The target is the transcription factor Pcc1 from Trypanosoma.

Target sequence: MRRMDPDAGGGDHDLLQCVLRLPLPNPEVASIMLQVLRVEPPVPGTSREVQLWADDSARSTVFARLCATQERALRAAVAALLEQTKLVLRTLDAFPVDAPANV

Starting binder sequence: SDEELDKLSKIIQMEVSNVPNPKKPGTLVYRILVRVVTLITGRLLHEQEVEVDIPFIQANDKVEEIVNDILDKL

The predicted pose of the binder on its target:
């Protein structure tokens, strides 16, 4: 978190964060998810950090942290992250990976 | 002062997990646990849990809805 710039919107927030822990069927899906989420440019006015959830020994949980100083920006960043997640899962459903589980 | 600064910075924490479906043994449902906490003191402002018996792709729409509802109240 580097910026506390109260742009348009007149928000009374210095920093808003959304942290998401996303369980996925297996480590291969999680690896693909990370690769996709990391190459996508973040929504302007936000930052995105994605990684494997550190406390998950199965290496199948993706952790995402979104930060913004404006509600509007965070809302857009959440929508973008979730749409990208949906796209990956829909794509993998069309091309099955090893031992898929119903999730 | 910490209390005033604490009101300016908030964290929405969301965890999605698979839990056993009591209505359909051998299947899973998604549990979405949501907490809103203050950044500095970690004071809990809101907590909710939602279970959805829907495919994971549709669970994402529910997660987005919850975040938007929380942001509308901030």
């Amino acid at each position: 978190m580097r910026r506390m710039d109260p742009d348009a919107g007149g928000g009374d927030h210095d920093l808003l964060q959304c942290v998401l822990r996303l369980p996925l069927p297996n480590p291969e899906v999680a690896s693909i998810m990370l690769q996709v989420l990391r190459v996508e440019p973040p929504v302007p006015g936000t930052s995105r950090e994605v990684q494997l959830w550190a406390d998950d020994s199965a290496r199948s949980t993706v952790f995402a942290r979104l930060c913004a100083t404006q509600e509007r920006a965070l809302r857009a960043a959440v929508a973008a992250l979730l749409e990208q997640t949906k796209l990956v899962l829909r794509t993998l459903d069309a091309f099955p990976v090893d031992a898929p589980a119903n999730v | 002062s910490d209390e005033e600064l604490d009101k300016l910075s908030k964290i929405i924490q969301m965890e999605v997990s698979n839990v056993p479906n009591p209505k359909k043994p051998g299947t899973l449902v998604y549990r979405i646990l949501v907490r809103v906490v203050t950044l500095i003191t970690g004071r809990l402002l809101h907590e909710q849990e939602v279970e959805v018996d829907i495919p994971f792709i549709q669970a994402n729409d529910k997660v987005e809805e919850i975040v938007n509802d929380i942001l509308d109240k901030l």

The structures and binding effects described here, however plausible, are computed predictions and have not been measured.

## Variant 1: L8F

Binder residue L8, in the first helix, rests against target D14. Is L8F an improvement or a regression over the starting design?

Result: Neither; it is predicted to bind on par, and the starting design remains the current lead. The phenylalanine only grazes target D14, and a few contacts shift elsewhere. An acidic loop residue probably offers a larger hydrophobic side chain little to gain.

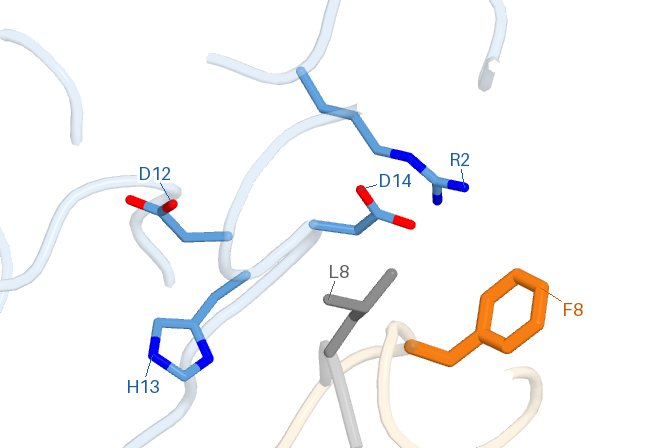
L8F near target R2, D12, H13 and D14, with the old side chain in gray, the new one in orange and target residues in blue. Only one of the repeated predictions is pictured each time, with dashes for its possible hydrogen bonds; the text counts only contacts that most of the models share.

## Variant 2: M14V

Binder M14, in the first strand, forms backbone hydrogen bonds with target V19 and R21. Should we worry that M14V might harm binding?

Result: No, predicted binding improves greatly, and this variant becomes the current lead. Valine keeps the backbone bonds and adds contact with target L20. Binder I12, V16 and F56 also gain contacts with target C18, L22 and L24, respectively, although binder N60 loses a hydrogen bond to the backbone of target L82. Valine is compact and favors strands, so it probably lets the paired strands fit together better than the long, flexible methionine does.

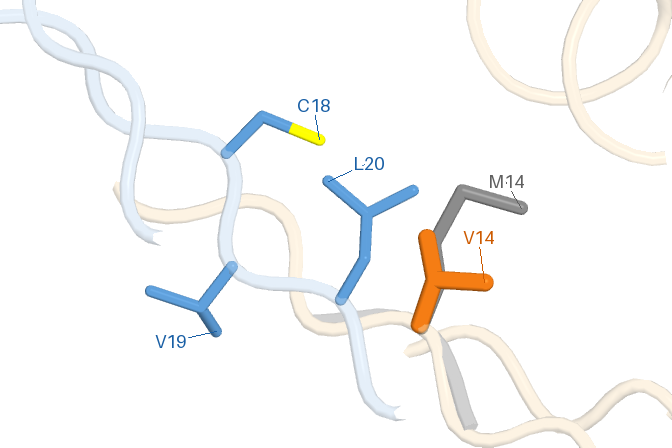
M14V beside target C18, V19 and L20.

## Variant 3: V16E and Y30V

Binder V16 pairs with the backbone of target R21 and touches target L22 and P23. Y30, in the binder's second strand, meets the same proline. Suppose V16E and Y30V are introduced together. What happens to binding?

Result: Little change is predicted, and neither mutation is kept. Glutamate preserves the contacts at position 16, perhaps through its backbone and the nonpolar part of its side chain. The shorter V30 has no lasting contact with the target, and binder F56 and N60 lose touch with target L24 and K86, respectively.

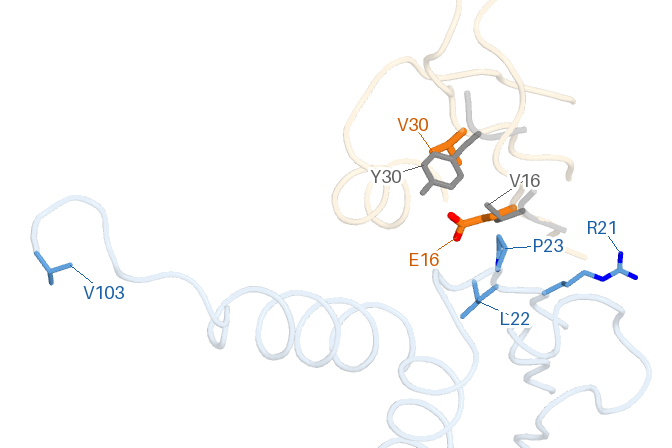
V16E and Y30V with target R21, L22, P23 and V103.

## Variant 4: V67W and N68E

In the binder's second helix, V67 lies against target V78, while N68 only brushes target R75. Is the variant with V67W and N68E an improvement or a regression over the current lead?

Result: A large predicted regression, so both mutations are dropped. The binder can no longer be placed reliably on the target, which leaves its contacts unknown. Tryptophan may be too bulky for the space between the helices, but the effects of the two mutations cannot be separated.

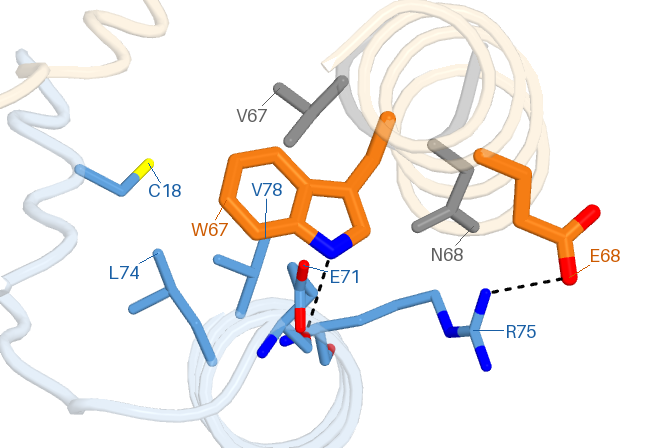
V67W and N68E with target C18, E71, L74, R75 and V78.

## Variant 5: V14A

Binder V14 touches target L20 and pairs with the backbone of target V19 and R21. Is there reason to fear that V14A might weaken binding?

Result: Yes, binding is predicted to worsen, and valine stays. Alanine retains the backbone bonds but no longer reaches target L20, and binder Q13 loses contact with target V19. Since methionine also lacks the contact with L20, this position appears to reward a particular shape more than length.

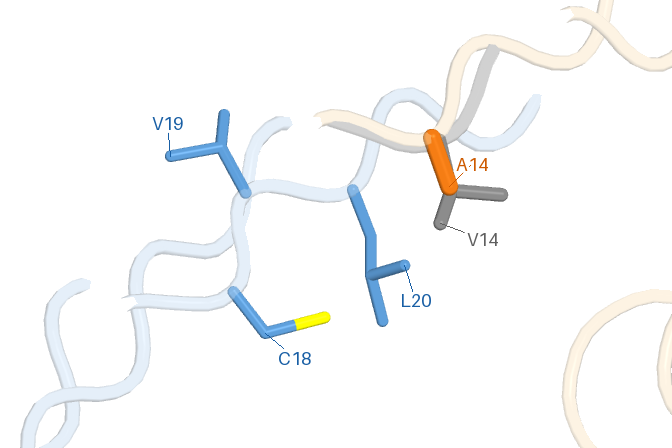
V14A beside target C18, V19 and L20.

## Variant 6: N18Y

Binder N18, late in the first strand, makes only glancing contact with target P23. If N18Y is introduced, what happens to binding?

Result: Probably very little, according to the prediction, and the current lead stands. Tyrosine finds no stable contact with the target, so its ring seems to add nothing to the interface.

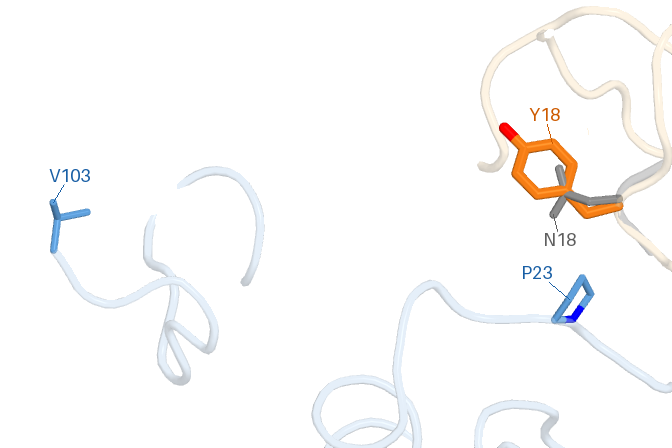
N18Y near target P23 and V103.

## Variant 7: S1E and I57W

Binder S1, at the start of the chain, has no lasting target contact. Binder I57, in the second helix, sits against target K86, L89 and R90. Do S1E and I57W together make an improvement or a regression?

Result: A regression in predicted binding, and neither is kept. Binder E1 stays unengaged, while W57 touches target K86 and R90 but loses L89. Binder N60 trades contact with target K86 for a hydrogen bond to target T85. The lost hydrophobic contact with L89 is a plausible cause, though I57W is not tested alone.

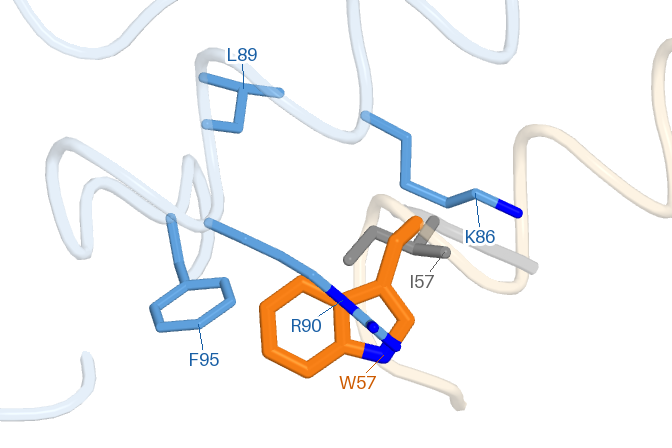
I57W among target K86, L89, R90 and F95.

## Variant 8: E15D and N18V

In the binder's first strand, E15 lies along target R21 and forms a salt bridge with it, while N18 skims target P23. Should we worry that E15D with N18V might spoil binding?

Result: No, the pair is predicted to enhance it, and both mutations enter the current lead. Aspartate keeps the salt bridge without lying along the arginine, and valine settles against target P23. A small hydrophobic side chain plausibly suits the proline ring, and a shorter acid may lose less freedom on pairing. Either mutation, or both, could account for the gain.

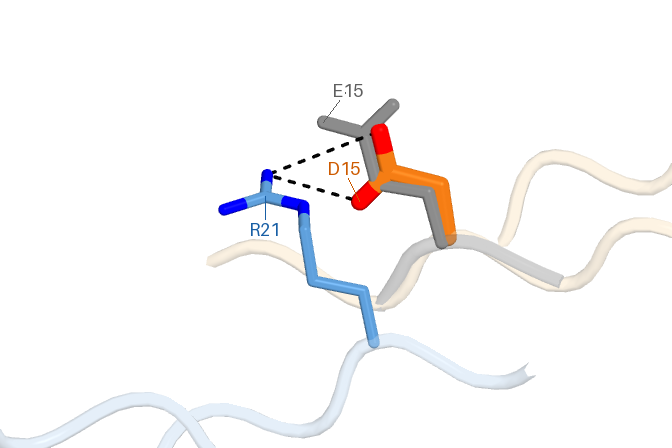
E15D beside target R21.

## Variant 9: L71R

Binder L71, near the end of the second helix, leans on target E71 and R75. Suppose it is mutated to give L71R. What happens to binding?

Result: It is predicted to weaken sharply, so leucine stays. No dependable bound arrangement emerges. Although arginine could in principle pair with target E71, it would also bring positive charge close to target R75 and remove a hydrophobic side chain, which may explain the loss.

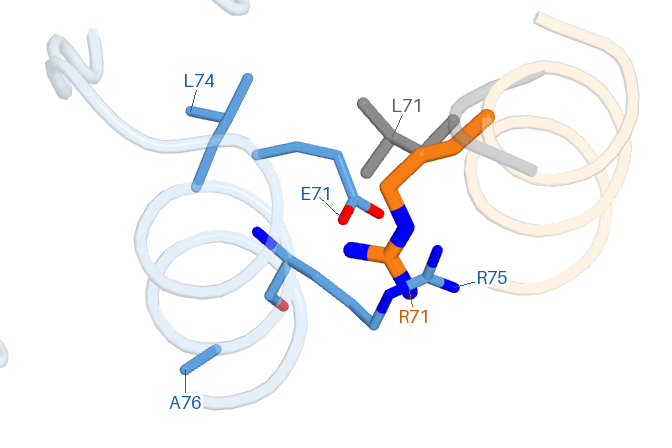
L71R, laid onto the earlier design's pose, with target E71, L74, R75 and A76.

## Variant 10: I12Q

Binder I12, in the first strand, forms backbone hydrogen bonds with target Q17 and V19 and touches target C18. In terms of binding, is I12Q a step forward or back?

Result: A large step back in the prediction, and the current lead is unchanged. The binder's position on the target becomes uncertain. Glutamine has the same backbone groups to offer, so the likely problem is a polar side chain where the interface favors a hydrophobic one.

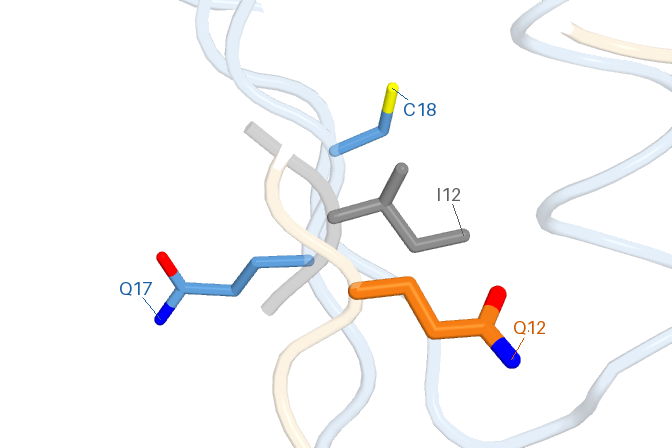
I12Q, laid onto the earlier design's pose, with target Q17 and C18.

## Variant 11: V18T and L71W

Binder V18 contacts target P23, and binder L71 contacts target E71 and R75. Are V18T and L71W together a cause for concern?

Result: Yes, predicted binding is far worse, and both are discarded. Threonine loses the hold on the proline. Tryptophan touches target E71, L74 and R75 and hydrogen bonds to that glutamate, but binder V67 parts from target V78. The large ring may pry the helices apart despite its new contacts, though the polar threonine could share responsibility.

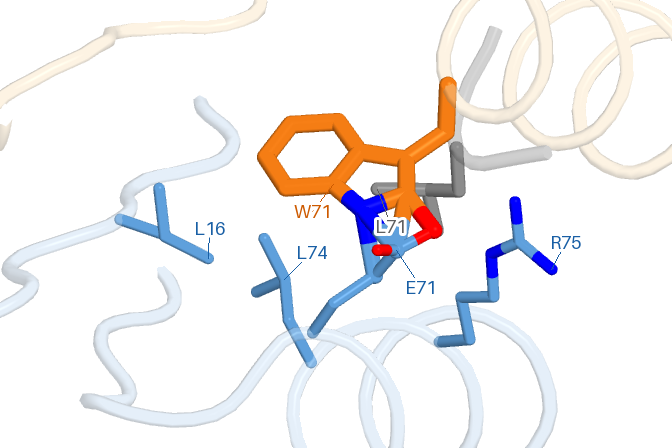
L71W with target L16, E71, L74 and R75.

## Variant 12: N60L

Binder N60, in the second helix, rests against target L82 and K86. What happens to binding if N60L is introduced?

Result: It is expected to improve, and N60L joins the current lead. Leucine touches target T85 and K86, while both this position and binder V63 lose contact with target L82. The gain may come from putting a nonpolar, helix-favoring side chain against the threonine's methyl group and the lysine's hydrocarbon stem.

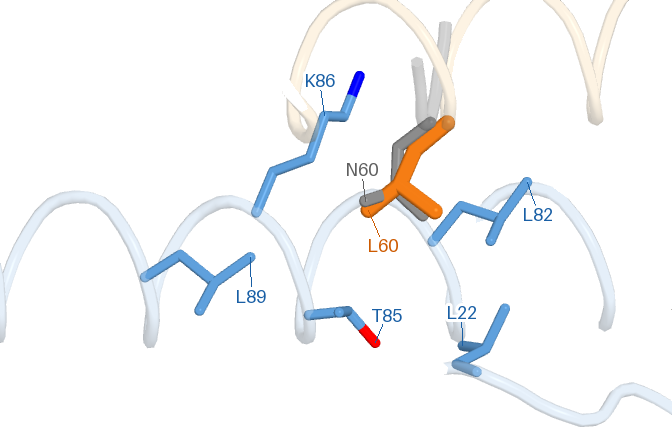
N60L among target L22, L82, T85, K86 and L89.

## Variant 13: V16I

Binder V16 bonds to the backbone of target R21 and sits against target L22 and P23. Is V16I an improvement or a regression over the current lead?

Result: Neither; modelled binding is about the same, and valine stays. Isoleucine makes the same contacts, suggesting that its extra carbon fits but adds little.

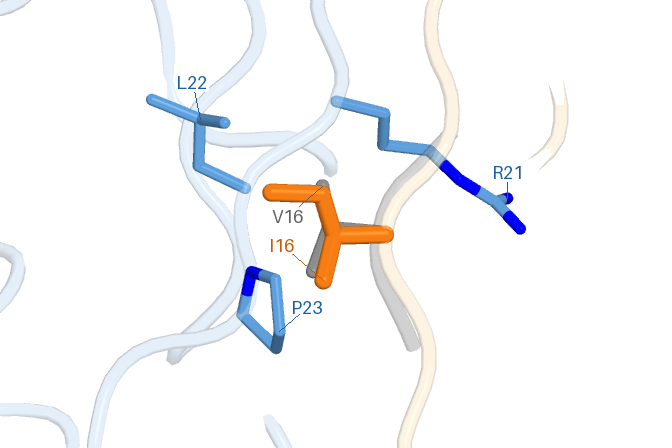
V16I beside target R21, L22 and P23.

## Variant 14: L8K and V16I

In the current lead, binder L8 lightly brushes target D12, D14 and L15, while binder V16 engages target R21, L22 and P23. Should we worry about combining L8K with V16I?

Result: No, the pair seems to leave predicted binding alone, and it is not carried forward. Lysine rests against target D14, and isoleucine again reproduces valine's contacts. No salt bridge appears despite the opposite charges, perhaps because this target loop is mobile and exposed to water.

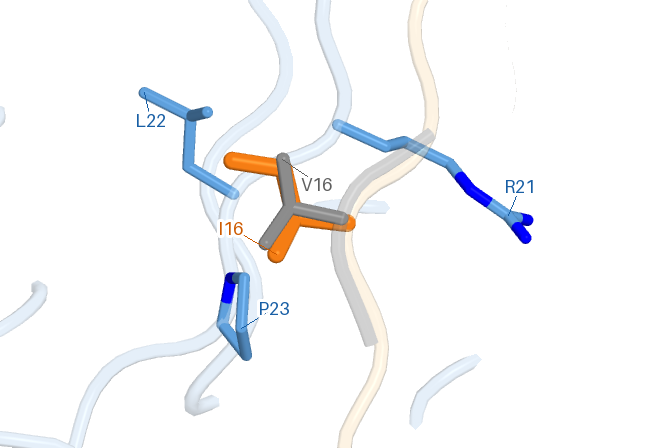
V16I in the double variant, with target R21, L22 and P23.

## Variant 15: F56L

Binder F56, in the second helix, touches target P23, L89 and V103. Suppose F56L is introduced. How does binding respond?

Result: Little change is predicted, and phenylalanine is retained. Leucine keeps only the contact with target L89, while binder Y30 picks up target P23. That compensation may be why a smaller hydrophobic residue suffices.

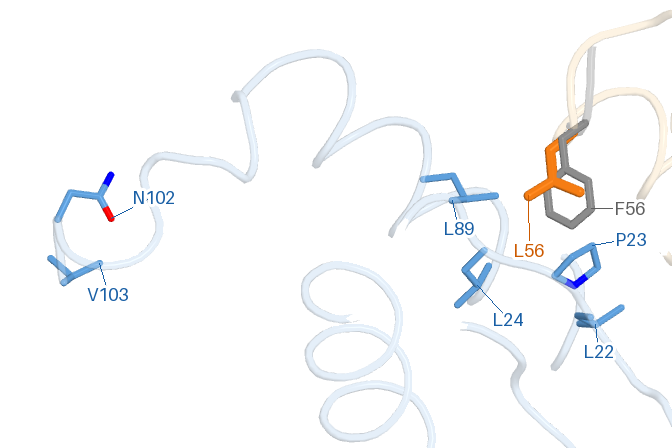
F56L with target L22, P23, L24, L89, N102 and V103.

## Variant 16: S17A

Binder S17, in the first strand, just reaches target P23. Does S17A improve on the current lead or fall behind it?

Result: Neither; the two are on par in computed binding, and serine stays. Alanine makes no persistent target contact, so the serine hydroxyl probably contributes little to the interface.

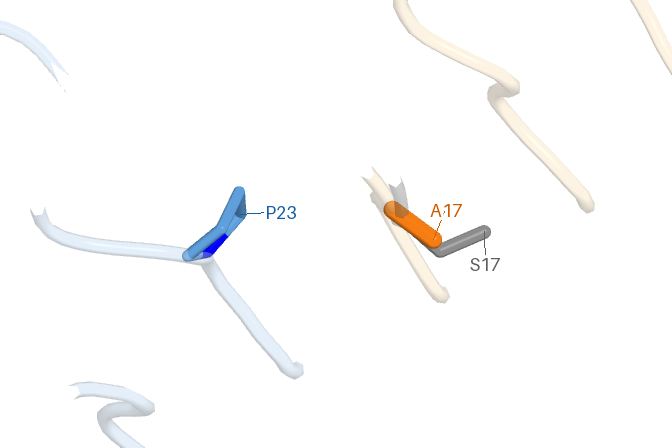
S17A near target P23.

## Variant 17: V16W

Binder V16 nestles against target L22 and P23 and pairs with the backbone of target R21. Should we be concerned that V16W might disrupt binding?

Result: Yes, binding is predicted to worsen greatly, and the mutation is dropped. Tryptophan still touches target P23 and has a hydrogen bond to the backbone of target R21, but the backbone-to-backbone pairing here and the contact with target L22 are gone. Glutamate and isoleucine preserve both, so bulk is the likely problem.

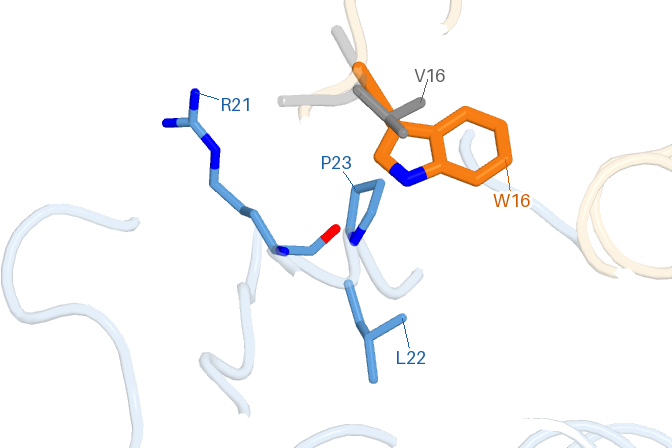
V16W beside target R21, L22 and P23.

## Variant 18: Q13I

Binder Q13, in the first strand, lies against target V19. If Q13I is introduced, what happens to binding?

Result: The prediction shows little change, and glutamine stays. Isoleucine touches the same target valine, and the contacts do not explain why a more hydrophobic partner brings no benefit.

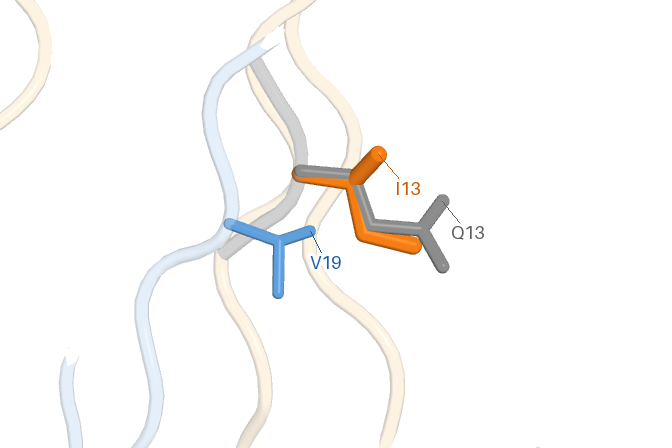
Q13I beside target V19.

## The best design

The best design carries M14V, E15D, N18V and N60L. It is predicted to bind far better than the starting design, with a confidently modelled interface.

Final binder sequence: SDEELDKLSKIIQVDVSVVPNPKKPGTLVYRILVRVVTLITGRLLHEQEVEVDIPFIQALDKVEEIVNDILDKL

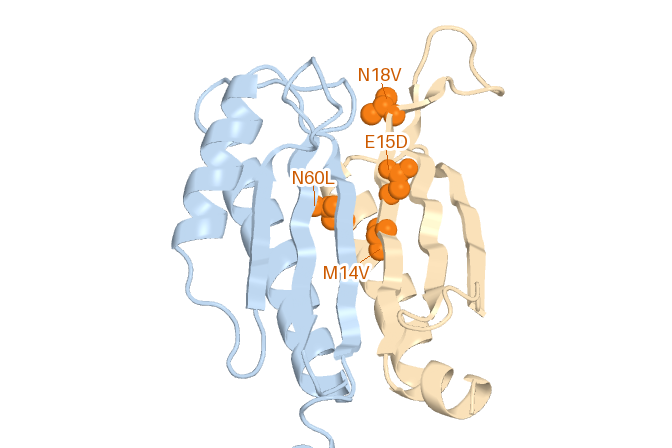
The whole final complex, with the target in pale blue, the binder in pale orange and the side chains that differ from the start as orange spheres.

## What Pcc1 wants from a binder

The predictions favor a binder strand that pairs with the target's strand from L15 to R21, through the backbones of binder positions 10, 12, 14 and 16. Branched hydrophobic side chains suit it: I12 against target C18, V14 against target L20, and valine or isoleucine at 16 against target L22 and P23. Position 14 gives the clearest lesson, with valine preferred over both methionine and alanine. Binder D15, bridging to target R21, and binder V18, touching target P23, are favored as a pair.

The binder's second helix supplies most of the remaining interface. Here the predictions favor hydrophobic residues of moderate size: I57 against target L89, L60 against target T85 and K86, V67 against target V78, and L71 against target E71 and R75. Position 56 accepts phenylalanine or leucine. Binder D61 and D72 form modelled salt bridges with target K86 and R75, respectively, though no variant tests them. The mutations tried at binder positions 8, 13 and 17 make little predicted difference.

The predictions argue against glutamine at binder position 12, arginine at 71 and tryptophan at 16. Tryptophan at 57, 67 or 71 is also suspect, although each appears only alongside another mutation. Overall, they favor compact hydrophobic side chains that leave the strand pairing and the fit between the helices intact.